Designing a minibinder against an octopus receptor-associated protein-like target

The target is an alpha-2-macroglobulin receptor-associated protein-like sequence from Octopus vulgaris: MEDDREVTHNNLGSDDELRLVHKEFKVKNKEMKAVHRELNKKFDGLTKQVNEGKVDEDFTDFRVYQLYAMAKKTAMSKNELENFKEELKSFQQRITKHETLKEMVMQSKEYFDKEVDDGKYPKKHTDLVNKANHYEHVVKKHHNELYHRVDSMIFKHTEL

The starting design is a 66-residue minibinder: MSLFDLLLDLALSLEDFDEEIEESAARSGSERGTKARREADDLILDAFQTVLQAFRRFLRKLRRRS

The site is helical. Along it, the target offers nonpolar surface at Met104, Tyr111, Phe112 and Leu128, positive charge at Arg94, Lys97, Lys124 and Lys131, and negative charge at Glu86, Glu103 and Glu110. The binder lays two helices against it. All structures here are computed, and so is every verdict on whether a mutation helps, harms or preserves binding; nothing is measured. Each mutant is made from the best design so far and compared with it.

Binder Asp18, in the first helix, forms a salt bridge with target Lys97 and a hydrogen bond with Tyr135. What does Asp18Phe do?

Prediction: The mutant ranks worse, and the model cannot place it reliably. Phenylalanine can make neither polar interaction, which is the likely cost.

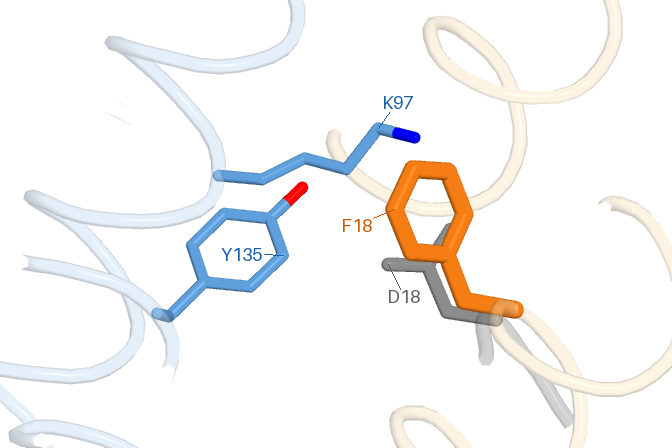
Asp18Phe near target Lys97 and Tyr135, with the old side chain gray, the new one orange and target residues blue. Each close-up shows one of several predicted models, with close polar atoms joined by dashes; the description keeps to bonds found in a majority of the models.

In the second helix, binder Arg56 only grazes target Glu103 and Gln107. How does Arg56Lys compare?

Prediction: It ranks better and becomes the best design so far. Lysine forms a salt bridge with Glu103 and rests against Gln107, so the shorter side chain seems to place its charge more usefully. The pose also shifts, bringing binder Leu10 against target Met32 and binder Phe17 against target Phe25.

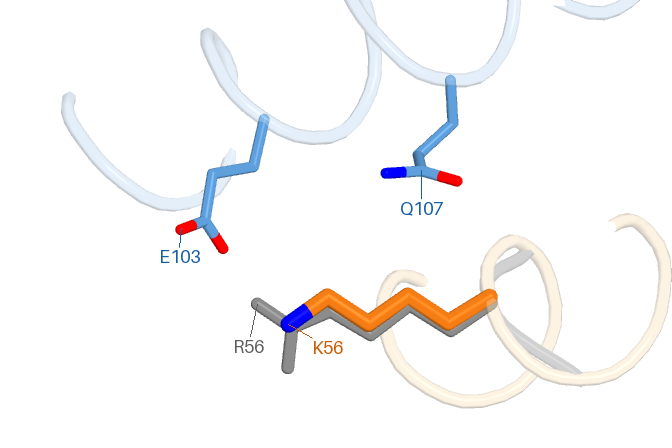
Arg56Lys beside target Glu103 and Gln107.

Binder Phe4, early in the first helix, lies against target Ser108, Tyr111 and Phe112. What follows from Phe4Leu?

Prediction: The mutant ranks far lower, with no dependable pose. Leucine is still hydrophobic, but its short, branched side chain may fit this aromatic patch poorly.

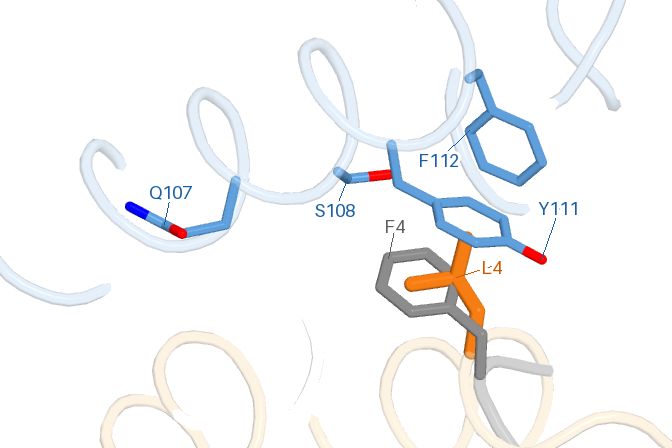
Phe4Leu with target Gln107, Ser108, Tyr111 and Phe112.

Binder Ala54 sits in the second helix without a lasting target contact. What is the effect of Ala54Gln?

Prediction: The ranking is about the same, so alanine stays. The pose moves, but glutamine finds no steady partner either. Both residues suit a helix, which may explain the tolerance.

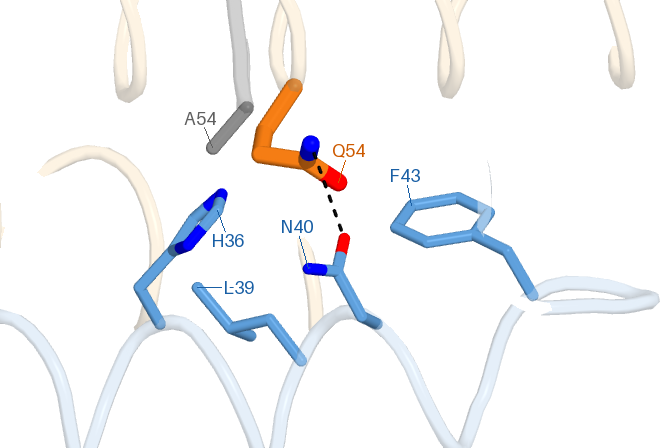
Ala54Gln with target His36, Leu39, Asn40 and Phe43.

Binder Ile21, in the first helix, also has no consistent contact with the target. How does Ile21Asn fare?

Prediction: This mutation is predicted to improve binding and is carried forward. Asparagine makes no steady contact itself, so any benefit is probably indirect. In the shifted pose, binder Arg38, Leu43 and Thr50 meet target Lys89, His36 and Phe43 respectively, while binder Leu10 leaves target Met32.

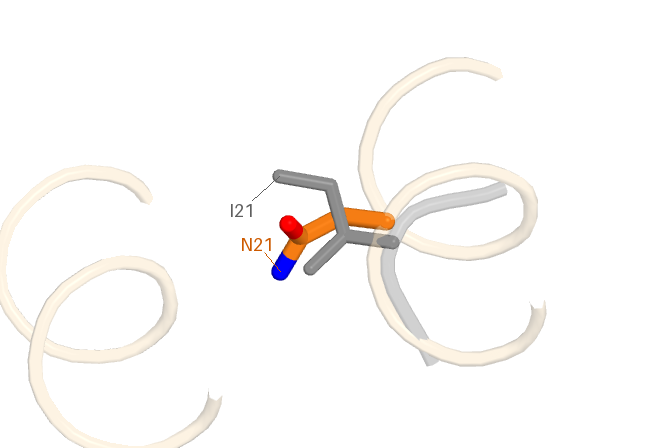
Ile21Asn, with no target residue close enough to draw.

Binder Leu45, in the second helix, nestles against target Thr96 and Lys97. What happens with Leu45Tyr?

Prediction: The mutant ranks far worse. Tyrosine keeps Thr96 but loses Lys97, and the binder shifts away from target His36 and Phe43. Leucine probably fits against the hydrocarbon stem of Lys97 in a way the larger, rigid ring cannot.

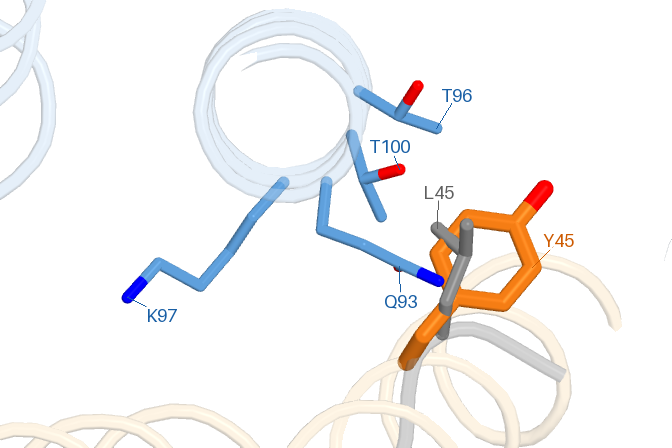
Leu45Tyr with target Gln93, Thr96, Lys97 and Thr100.

Near the end of the second helix, binder Leu62 touches target Tyr111 and Glu115. Where does Leu62Ala rank?

Prediction: It ranks lower. Alanine holds neither contact, and the pose changes. A lone methyl group is probably too short to cover the tyrosine ring.

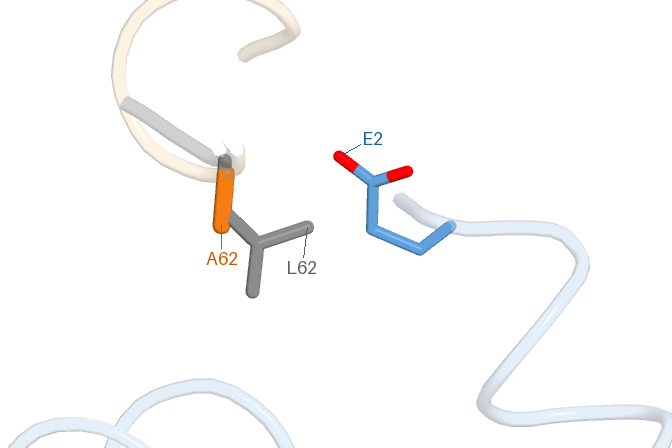
Leu62Ala with target Glu2.

Binder Leu52, midway along the second helix, contacts target Thr100, Glu103 and Met104. What does Leu52Arg bring?

Prediction: The mutation is predicted to impair binding. Arginine gains a salt bridge with Glu103 and keeps Thr100, but lets go of Met104. As the pose shifts, binder Lys56 also loses target Gln107. The new charge pair apparently does not repay the lost packing.

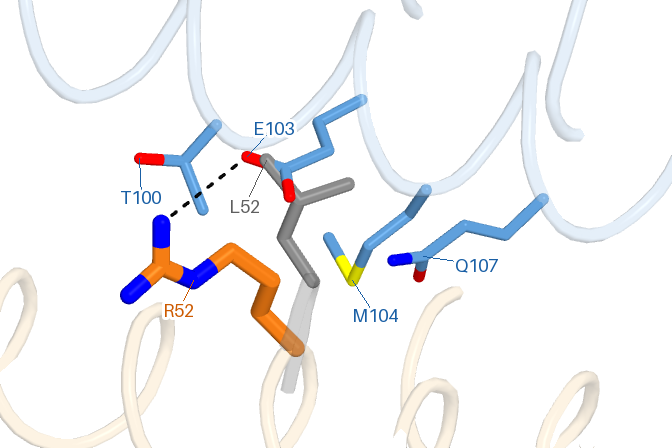
Leu52Arg with target Thr100, Glu103, Met104 and Gln107.

Binder Arg63, at the end of that helix, bridges to target Glu110 in the starting design but now only brushes Glu110 and Glu115. How does Arg63Thr do?

Prediction: It ranks worse. Threonine makes only a glancing contact with target Lys114. A long, positive side chain may be useful near these glutamates even without a steady salt bridge.

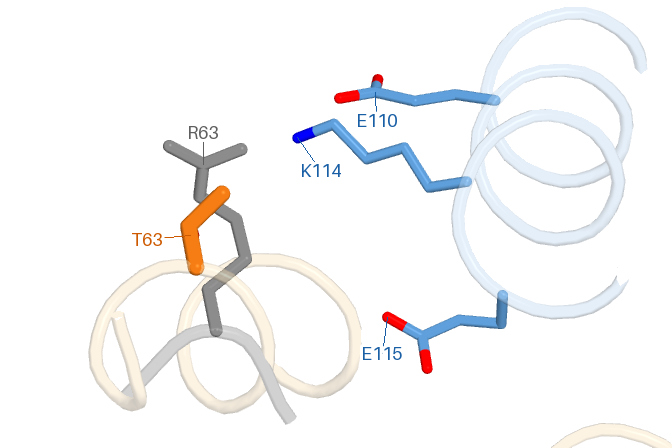
Arg63Thr with target Glu110, Lys114 and Glu115.

At the start of the first helix, binder Leu3 lightly touches target Asp15. What comes of Leu3His?

Prediction: The two designs rank about level, and leucine remains. Histidine has no lasting contact, suggesting that this position contributes little.

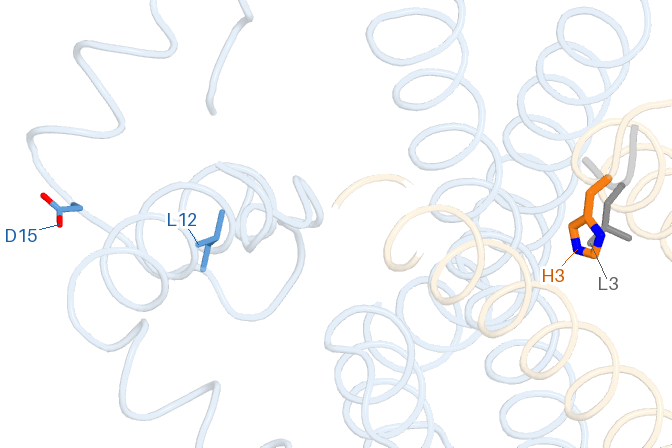
Leu3His with target Leu12 and Asp15.

Binder Phe48, in the second helix, lies across target Lys97, Thr100 and Met104. What is the result of Phe48Arg?

Prediction: The mutant ranks much lower. Arginine touches the same residues but puts a positive charge next to Lys97, and in the altered pose that lysine pairs with binder Glu15 instead of Glu22. Repulsion and the loss of a nonpolar ring are the likely penalties. Touching the same residues is evidently not enough.

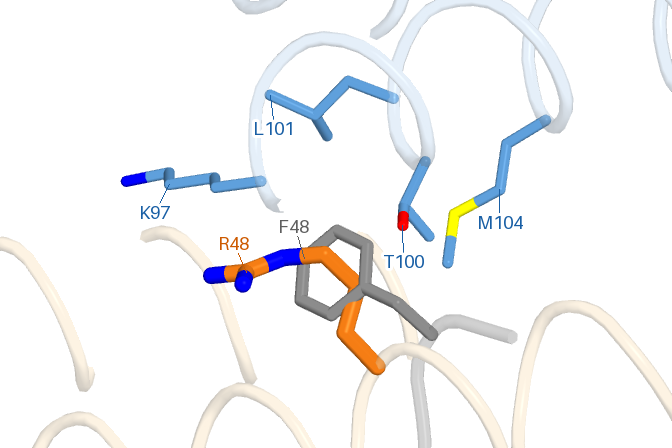
Phe48Arg with target Lys97, Thr100, Leu101 and Met104.

Binder Asp18 now rests against target Lys97 and forms a salt bridge with it. How does Asp18Tyr, a ring with a hydroxyl group, compare?

Prediction: It ranks worse. Tyrosine still touches Lys97 but cannot pair with its charge. Binder Glu22 also loses its bridge to that lysine, although Glu15 gains one. Taken with Asp18Phe, this suggests that a negative charge serves better here than an aromatic ring.

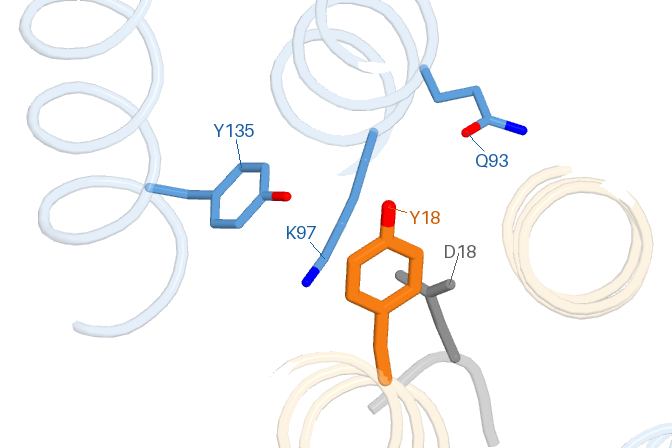
Asp18Tyr with target Gln93, Lys97 and Tyr135.

Binder Lys61, late in the second helix, has no stable target partner. What does Lys61Ser change?

Prediction: The ranking is essentially unchanged, and the mutation is not kept. Serine has no partner either. The pose adjusts so that target His36 meets binder Asp46 in place of Leu43, with no apparent net effect.

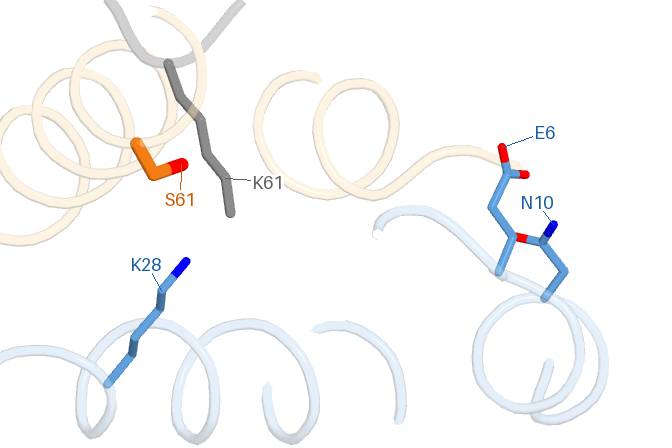
Lys61Ser with target Glu6, Asn10 and Lys28.

Binder Ala54 still makes no steady contact with the target. What about Ala54Val?

Prediction: This mutant ranks far worse. Valine makes no steady contact either, and the binder loses touch with target His36 and Phe43. Milder outcomes share those losses, so the contacts do not explain the drop. Unlike alanine and glutamine, valine branches next to the backbone, which may strain the helix or crowd its neighbors.

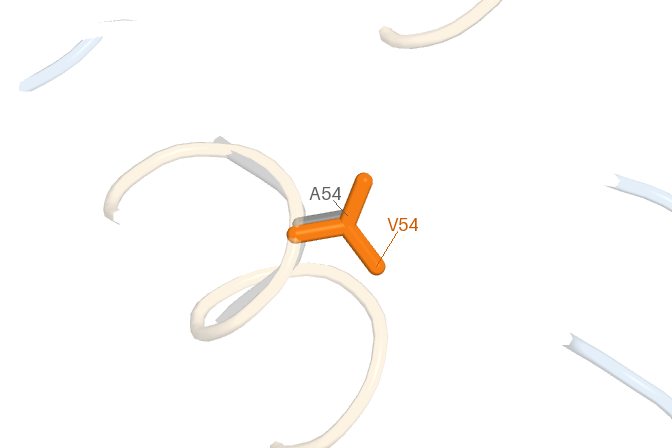
Ala54Val, with no target residue close enough to draw.

Binder Phe55, in the second helix, sits against target Met104 and Gln107. How does Phe55Met fare?

Prediction: It ranks higher and becomes the best design so far. Methionine keeps both contacts, and its flexibility may let the first helix settle differently. Binder Ser2 gains a hydrogen bond to target Tyr111, binder Ala11 reaches target Met104, and binder Phe4 trades target Phe112 for Gln107. Some contacts go, including the bridge from binder Glu22 to target Lys97.

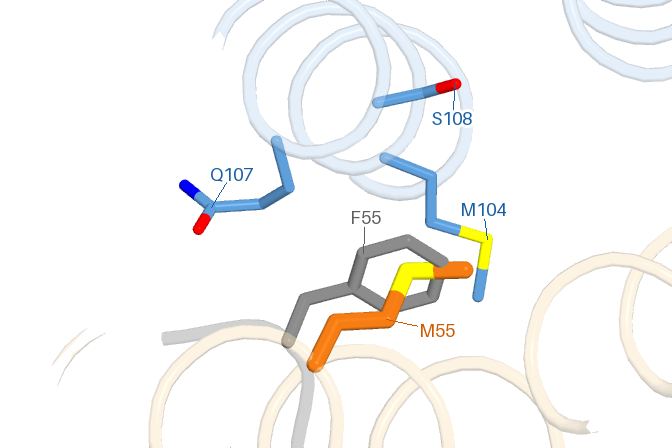
Phe55Met with target Met104, Gln107 and Ser108.

Binder Phe4 now lies against target Gln107, Ser108 and Tyr111. What does Phe4Met do?

Prediction: It ranks about the same, so phenylalanine stays. Methionine covers Ser108, Tyr111 and Phe112. Its longer, unbranched chain may reach where leucine cannot, although the two mutations are made in different backgrounds.

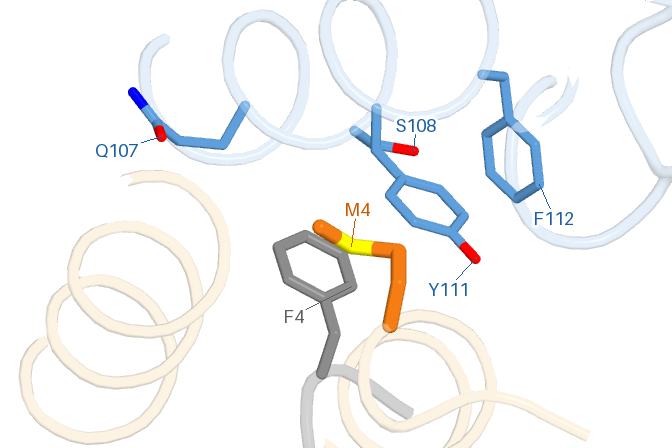
Phe4Met with target Gln107, Ser108, Tyr111 and Phe112.

Binder Asp42, in the second helix, accepts a hydrogen bond from target Gln93. What is the effect of Asp42Ala?

Prediction: The ranking holds roughly steady, and aspartate is retained. Alanine only skims Gln93. The hydrogen bond seems to be worth little, perhaps because water can satisfy both partners equally well.

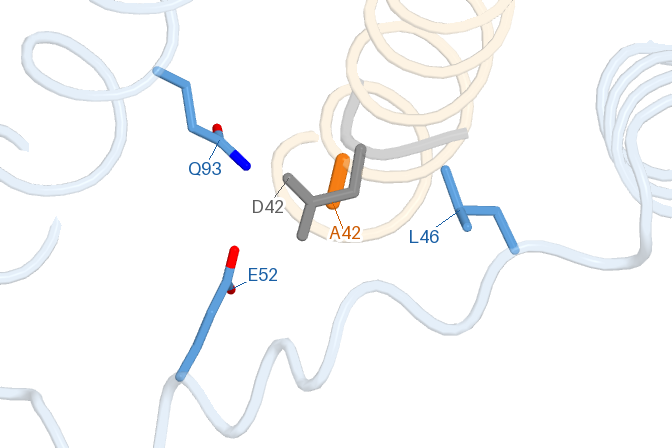
Asp42Ala with target Leu46, Glu52 and Gln93.

Binder Ser13, in the first helix, makes faint contact with target Val21. Where does Ser13Ile rank?

Prediction: It comes out about even and is not adopted. The pose shifts, and isoleucine finds no lasting contact, so its extra hydrophobic surface apparently goes unused.

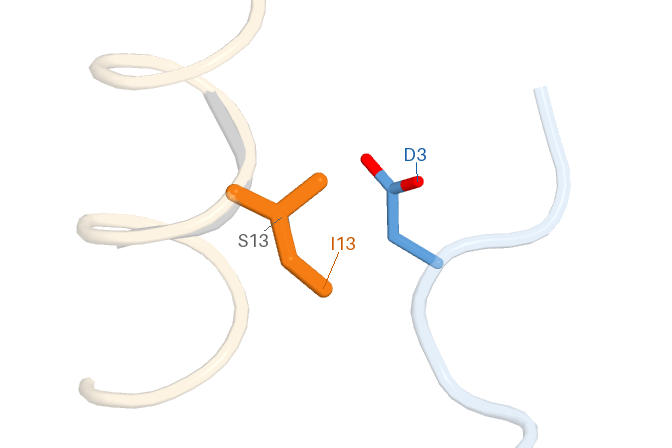
Ser13Ile with target Asp3.

Binder Lys35, early in the second helix, has no regular contact with the target. How does Lys35Arg compare?

Prediction: The ranking is much the same, and lysine stays. Although the pose moves, arginine keeps the charge and gains no partner, which fits the neutral result.

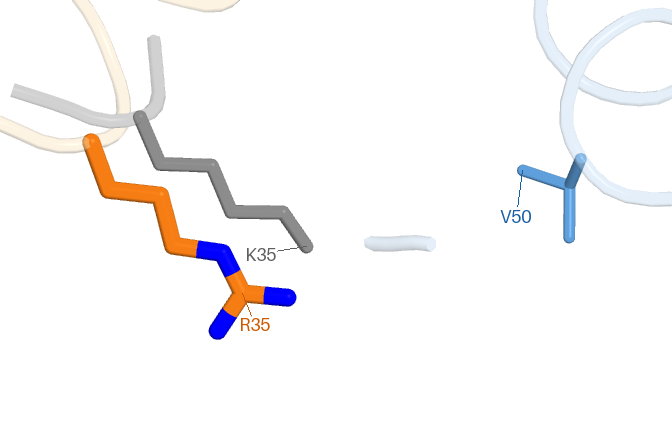
Lys35Arg with target Val50.

The best design overall carries Ile21Asn, Phe55Met and Arg56Lys. It ranks far better than the start, and its interface is predicted with confidence.

Its sequence is: MSLFDLLLDLALSLEDFDEENEESAARSGSERGTKARREADDLILDAFQTVLQAMKRFLRKLRRRS

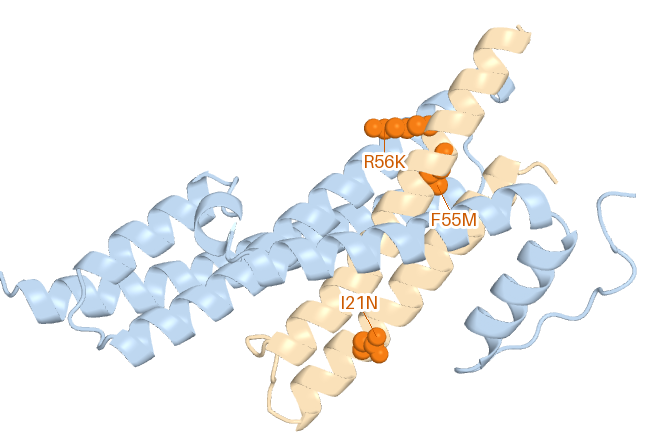
The final complex, with the target pale blue, the binder pale orange and side chains that differ from the start shown as orange spheres.

For this target, the predictions favor a well-fitted nonpolar stripe along the binder's second helix. Binder Leu45, Phe48, Leu52 and Met55 cover the target from Thr96 to Gln107, centered on Lys97 and Met104. Binder Leu62 extends the stripe to target Tyr111, which also wants phenylalanine or methionine at binder position 4. Binder Leu8 and Leu12 cover target Leu128, and Phe58 and Leu59 add to the Tyr111 contact, though these positions are untested.

Around that stripe, the predictions favor complementary charges: aspartate at binder position 18 for target Lys97, lysine at 56 for target Glu103, and arginine at 63 near target Glu110. Away from direct contact, asparagine is preferred to isoleucine at binder position 21, while positions 3, 13, 35, 42 and 61 tolerate the substitutions tried.

The changes to avoid in the binder are arginine at 48 or 52, tyrosine at 45, leucine at 4, alanine at 62, threonine at 63 and an aromatic ring at 18. The predictions also disfavor valine at 54, so even a position without steady target contact needs a side chain that suits its surroundings.